Client: The target is a bacterial ATPase BadF/BadG/BcrA/BcrD type domain-containing protein: MRRAGIDIGSRSIELTIMDGETCEVTERFQAETSIDLASQLRNIQDSYRWDVLVSTGYGRHLSQNILGGETVTEIRAYATSAHHFYSEIELVIDLGGQDTKALLLDPCAGQLLKFEMNDKCSAGTGKFFEMMAATMGLSLDELVAAARRGEKLFEINSTCTVFAESEVISLLTTGASVEDIARAIHESLLSKLVSLLSKVMKADAPSVLFVGGGAKNSTLVALLAEAVCKKIIVPEYPEFFGAYGAALLAKNTL

The starting nanobody, numbered sequentially along its chain, is: QVQLQESGGGLVQAGGSLRLSCAASGSISDFITMDWDRQAPGKQRELVATIFSSGKTNYADSVKGRFTISRDNAKNTVYLQMNSLKPEDTAVYYCNAFSFESPLGTADYWGQGTQVTVSS

Here is the predicted structure of the unmutated complex.
Amino acid sequence: MRRAGIDIGSRSIELTIMDGETCEVTERFQAETSIDLASQLRNIQDSYRWDVLVSTGYGRHLSQNILGGETVTEIRAYATSAHHFYSEIELVIDLGGQDTKALLLDPCAGQLLKFEMNDKCSAGTGKFFEMMAATMGLSLDELVAAARRGEKLFEINSTCTVFAESEVISLLTTGASVEDIARAIHESLLSKLVSLLSKVMKADAPSVLFVGGGAKNSTLVALLAEAVCKKIIVPEYPEFFGAYGAALLAKNTL
Amino acid sequence: QVQLQESGGGLVQAGGSLRLSCAASGSISDFITMDWDRQAPGKQRELVATIFSSGKTNYADSVKGRFTISRDNAKNTVYLQMNSLKPEDTAVYYCNAFSFESPLGTADYWGQGTQVTVSS
């Protein structure tokens, strides 16, 4: 039996296929979310085979209508995958393109104890880095590398990405270095991640599982580790943890 | 693969000093953190000191003001200066490097440890 989990996000779709007995990941697929999502889902259906499907993410109900199967919330999917792959983890943070989530889990059973989400302020999400890189004329990788070399000299205080862009442009026109501006951009998002984590924080938890596409930013990972004084664990394929959780839950829907 | 080699442990009287060294096989400026941990007999391993890639440091409360972590990037070596040693500091001291290894994510590397014994 093959289990499938699909996470239909506003920016990207992740599909995972697992062996139904071992839960070994056998296939991964990722693509940018299309404006014509229905056609994109039908193409995925034509390209991949599964026996049981669970959908999560903002597009989960459309996916259920086109592909069948059941739906679960993103929070349940993330709690499930985090506990499955990291059985003693208590703190999880997910930096997605359009939202950010923090979870507190029971380490014994993986039960969700608390969660907090930011889906209202794009400055607290992965979209923020993409927009700031574009404003500076940099690739995302260049922004990440520049921030690693920068010093904490400037603050970007805006809760709105449009106003943050104005602050970046002002710094550029006053001759601030690219490295120090990139650092300020990272510090701005970092402060929002720390704030979100603090709402679910358990003081004696030794580590944080960092997932979502934003966890690929090694500078941000290093800054977060320093800010919270905890080990920040980033798994391989951190952007797939929603799809993994959905796939793991696709065991009793037949 | 990163290899870590601790040295500088030994026997010292209470109130004395030791300096531990941890030589890394690669560039230490690329790590997220380098730590000193310790494990006394029959006890759990505990974090003693951390140095971040930025150069900032953090210490366990039990060693604040007595221990200093530092690094020499040119020699790829991290140090732990231990002053005003107490019998409670007796343990095996381990060096740890914590890195980000794209695309594999984060990983830990550990040395084999060096024994510190503080006699009363």

Consultant: The structures and effects on binding all come from computation, not from experiment.

Client: Which better describes the design with S54->Y in CDR2 and P103->R in CDR3: a stronger binder than the start, or a weaker one?

Consultant: A much weaker one, by prediction, with no reliable pose. Binder S54 originally hydrogen-bonds to target E226, while P103 only grazes target E236 and Y237. Tyrosine may be too bulky to replace that serine, but either substitution could be responsible.

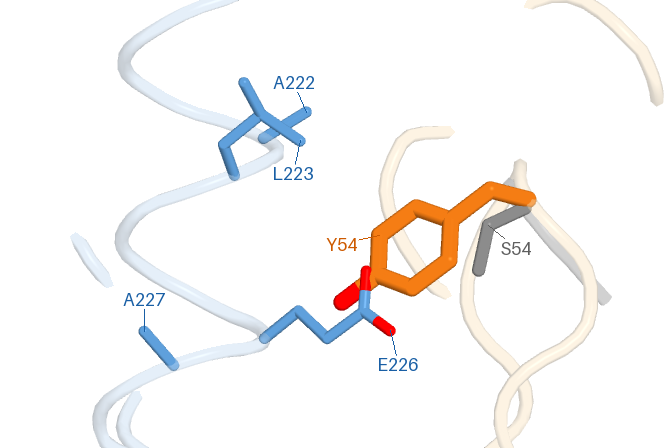
S54->Y on the earlier pose near target E226, with the old side chain gray, the new one orange and target residues blue. Here and below, any dashes link polar atoms that lie close in one sampled model; the text goes by what most predictions agree on, which may be fewer bonds.

Client: Should I expect G105->F and T106->Y, both in CDR3, to leave binding intact, or change it?

Consultant: Change it, much for the worse: the prediction finds no dependable pose. Binder G105 lightly touches target V234 and P235. T106 rests against target V234 and hydrogen-bonds to the backbone of both I232 and V234. Adding aromatic rings may crowd this close approach.

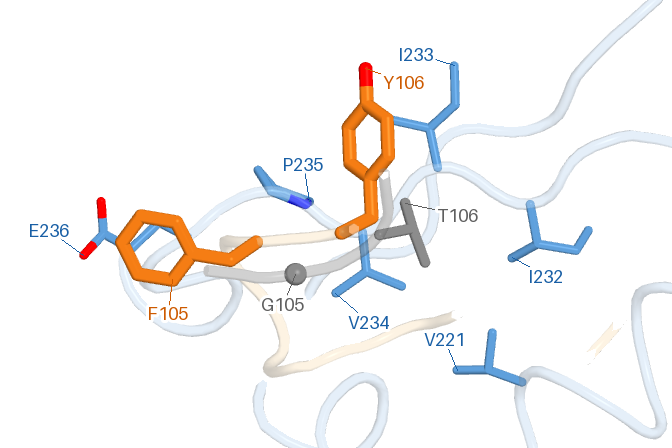
G105->F and T106->Y on the earlier pose beside target I232, V234 and P235.

Client: I'd welcome your opinion on whether F100->Y and L104->R in CDR3 push affinity up or down.

Consultant: Up, in the prediction, making this the running best. Binder Y100 keeps the phenylalanine's contacts with target K216, S218, V221 and V234, and adds a hydrogen bond to the A215 backbone, as its hydroxyl allows. Binder position 104, previously in glancing contact, now bonds backbone to backbone with target E236. These gains apparently outweigh the loss of binder D35 and N96's bonds to target K231, and of F52's contact with target A225.

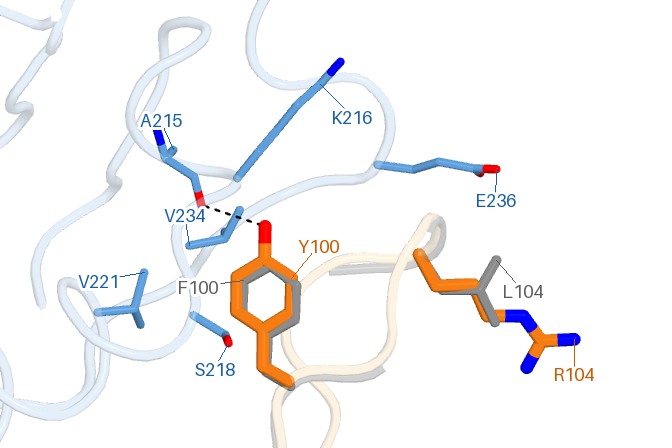
F100->Y and L104->R with target A215, K216, S218, V221, V234 and E236.

Client: Does adding S53->N in CDR2 and F98->N in CDR3 strengthen binding?

Consultant: Yes, predicted binding strengthens, and both carry forward. Binder position 53 has no lasting contact either way, and N98 only brushes target K231 and I232, where phenylalanine lay against them. However, binder N96 regains its hydrogen bond to K231, and F52 gains contact with target A225 and C229. Removing the ring may let neighbours settle better.

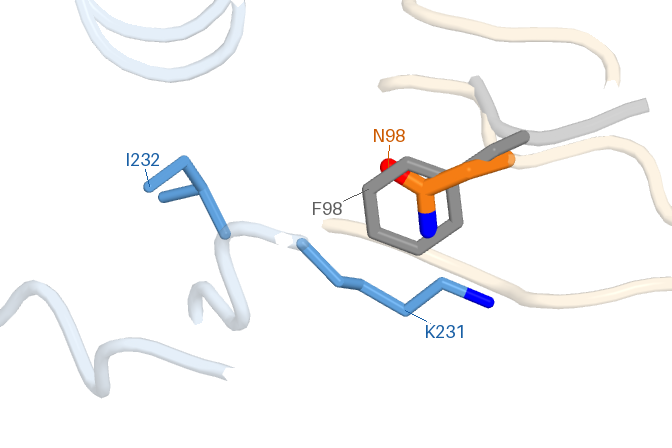
F98->N beside target K231 and I232.

Client: With F52->R in CDR2 and G105->Y in CDR3, is the design stronger or weaker than the running best?

Consultant: Far weaker, as modelled, and without a trustworthy pose. Binder F52 covers target A225, E226 and C229, a partly nonpolar patch that plausibly suits a ring better than a charge. Tyrosine replacing the binder's small G105, near target V234, could also contribute.

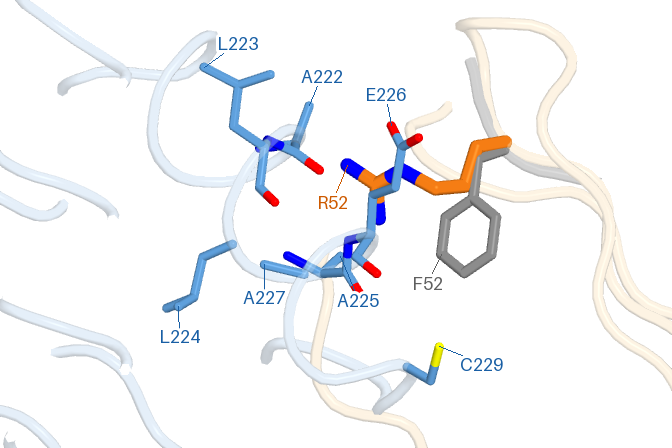
F52->R on the earlier pose near target A225, E226 and C229.

Client: Would D35->L in CDR1 and S54->T in CDR2 leave binding intact, or change it?

Consultant: Change it for the worse, computationally. Binder T54 keeps serine's hydrogen bond to target E226 and adds close contact, but L35 loses aspartate's light touch on target K231. Binder N96 and D108 also lose interactions with K231, as does T106 with the target's I232 backbone. Leucine may make the lysine's surroundings less hospitable.

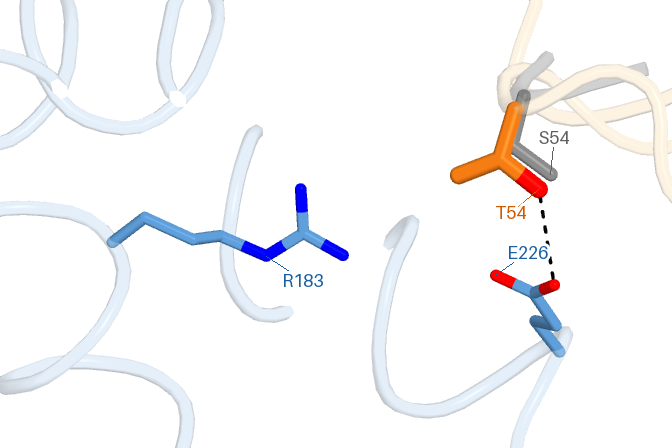
S54->T with target E226 and R183.

Client: Do D30->E in CDR1 and T106->K in CDR3 push affinity up or down?

Consultant: Sharply down, the prediction says, with no credible pose. Binder D30 only skims target R148, and glutamate preserves its charge. I suspect T106->K more, since a long, charged chain replaces the compact threonine bonded to the target's I232 and V234 backbone.

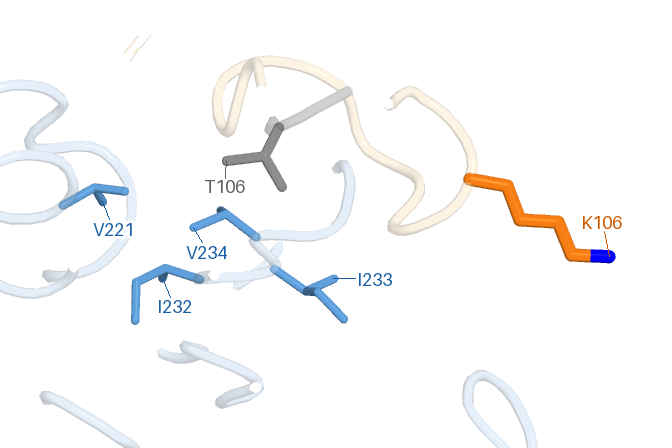
T106->K on the earlier pose near target V221, I232, I233 and V234.

Client: Does K56->I in CDR2, together with Y100->F in CDR3, strengthen binding?

Consultant: No, predicted binding gets much weaker, and no pose is convincing. Binder K56 lies against target E226, and isoleucine removes a positive charge beside that acid. Phenylalanine lacks Y100's hydroxyl for bonding to target A215. Yet the starting design docks with F100, so that reversal alone seems an incomplete explanation.

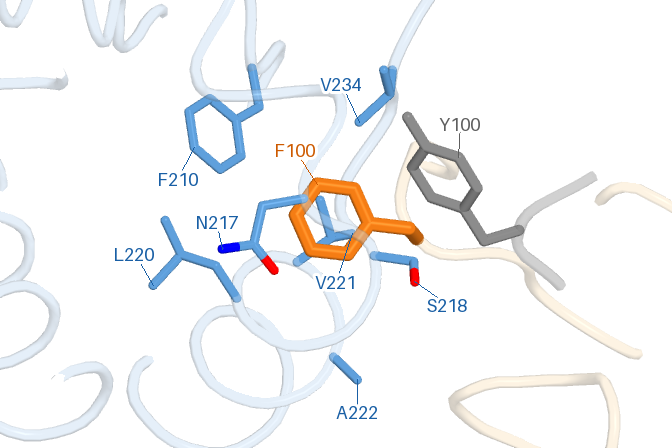
Y100->F on the earlier pose near target S218, V221 and V234.

Client: Which describes the design with I32->L in CDR1 and K56->R in CDR2: stronger or weaker than the running best?

Consultant: Much weaker, by prediction. Binder L32 touches target A222 as isoleucine does, and R56 keeps lysine's contact with target E226 while adding a hydrogen bond to its backbone. Binder N96 loses its bond to target K231, but the contacts do not explain so large a drop.

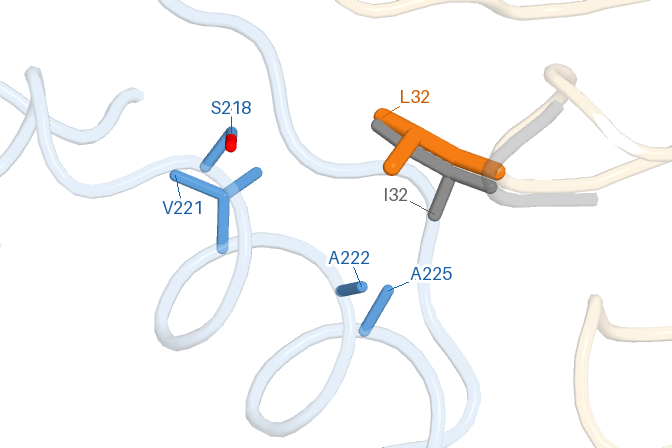
I32->L among target S218, V221, A222 and A225.

Client: Should I expect T33->Q in CDR1 and A107->V in CDR3 to change binding?

Consultant: Yes, for the better in the model, so this becomes the running best. Binder Q33 just reaches target A225, K230 and K231, where threonine has no lasting contact. Position 107 has none before or after. The benefit may be indirect: binder D35 recovers its salt bridge to target K231, and N58 meets target C229.

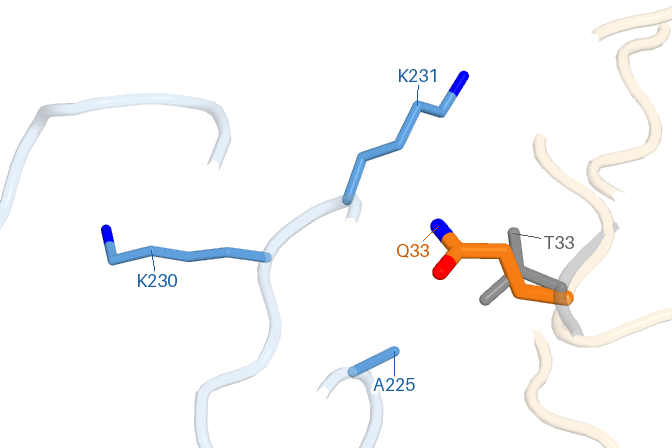
T33->Q near target A225, K230 and K231.

Client: What is your opinion of D35->T in CDR1 with F52->L in CDR2: affinity up or down?

Consultant: Down, as computed. Binder L52 keeps the ring's contacts with target A225, E226 and C229, but T35 gives up the salt bridge to target K231, and binder D108 loses close contact with that lysine. Binder K56 moves from target E226 to C229. New hydrogen bonds from the binder's N53 and S54 backbone to E226 apparently cannot compensate.

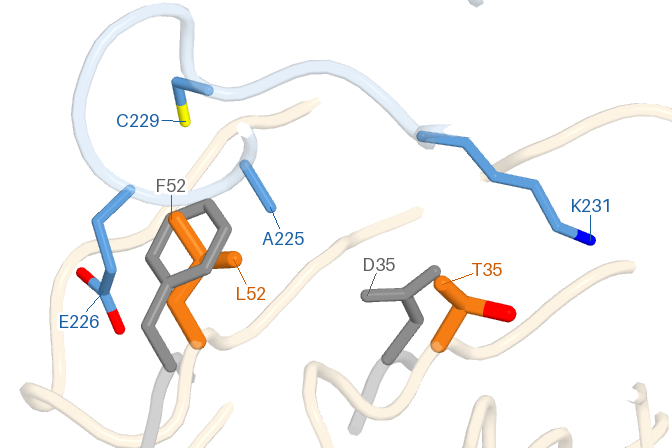
F52->L and D35->T with target A225, E226, C229 and K231.

Client: Does D35->S in CDR1 with G105->R in CDR3 strengthen binding?

Consultant: No, predicted binding stays about the same, and the running best stands. The pose shifts: binder S35 hydrogen-bonds to target K231, while binder D37 takes over the salt bridge. Binder R105 pairs its backbone with target K216, which glycine does not, and Q33 bonds to the target's I232 backbone. In exchange, binder F52 and K56 lose close contact with target E226, and Y100 loses its bond to A215. So position 105 can accept a large residue, at least in this combination.

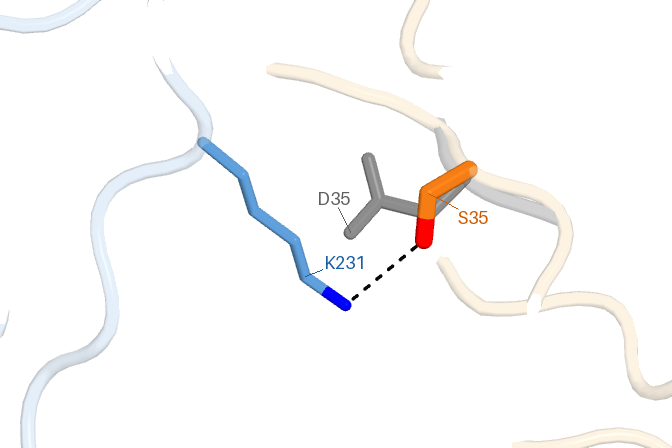
D35->S beside target K231, with the old binder laid onto the new pose.

Client: Is the design with Q33->Y in CDR1 and F52->Y in CDR2 stronger or weaker than the running best?

Consultant: Weaker, the model suggests. Binder Y33 presses against target K231, which glutamine only brushes, while D35 and N96 lose their bonds to it. The ring may displace those polar partners. Binder Y52 keeps target A225 and E226, but both it and N58 lose C229.

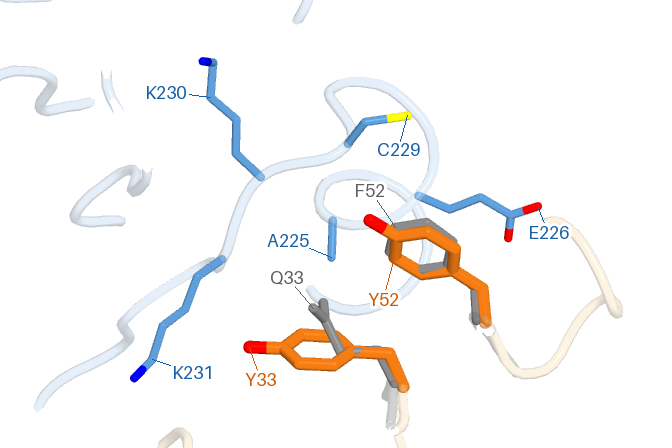
F52->Y and Q33->Y near target A225, E226, C229, K230 and K231.

Client: Would P103->H and T106->L in CDR3 leave binding intact, or change it?

Consultant: Change it, with a large predicted loss. Binder H103, like proline, only grazes target E236 and Y237. L106 lies against target I232 and V234 and keeps the backbone pairing with V234, but lacks threonine's hydroxyl and loses the other hydrogen bonding there, the likely cost. Binder R104's bond to target E236 also goes, along with close contacts from N58 to target C229 and D108 to K231.

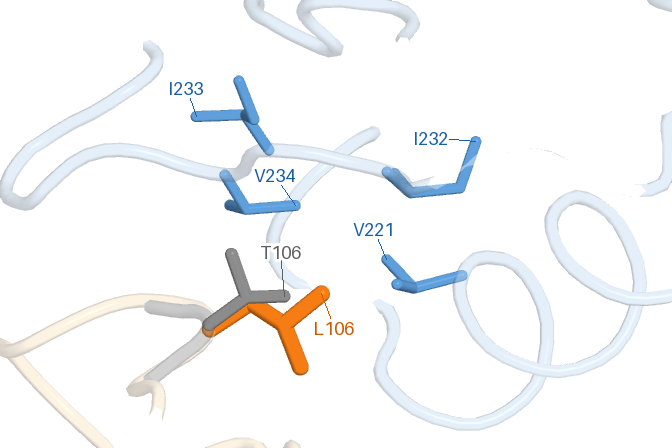
T106->L beside target V221, I232, I233 and V234.

Client: Which design is best overall?

Consultant: The one carrying T33->Q, S53->N, F98->N, F100->Y, L104->R and A107->V, predicted to bind far better than the start, with a confidently modelled interface: QVQLQESGGGLVQAGGSLRLSCAASGSISDFIQMDWDRQAPGKQRELVATIFNSGKTNYADSVKGRFTISRDNAKNTVYLQMNSLKPEDTAVYYCNANSYESPRGTVDYWGQGTQVTVSS

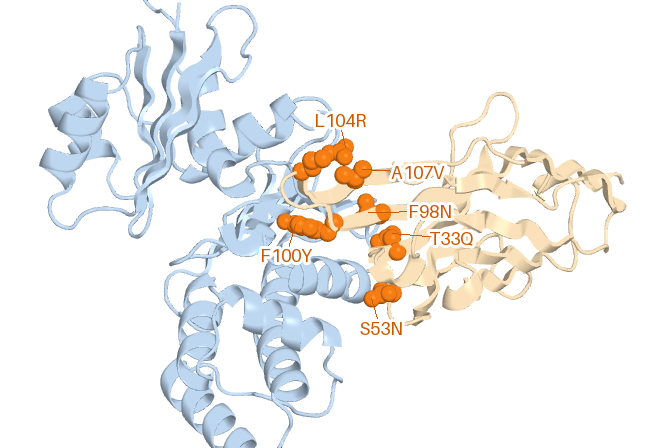
The final complex, with the target pale blue, the binder pale orange and changed side chains as orange spheres.

Client: What does this target want from a binder?

Consultant: The predictions favor a CDR3 that hydrogen-bonds to the target's backbone: T106 at I232 and V234, R104 through its own backbone at E236, and Y100 at A215, with its ring against K216, S218, V221 and V234. They favor polar partners around target K231, namely acidic D35 and D108, plus N96 and N98. Along the target's helix and following loop, they favor binder I32 against A222, F52 over A225, E226 and C229, N58 at C229, and small, hydroxyl-bearing S54 with K56 at E226.

On the binder, they discourage replacing T106, F52 or K56, putting aromatics at 33, 54 or 105, and removing D35's charge without another acid to meet target K231. Every substitution comes paired with another, so these preferences for individual positions remain inferences.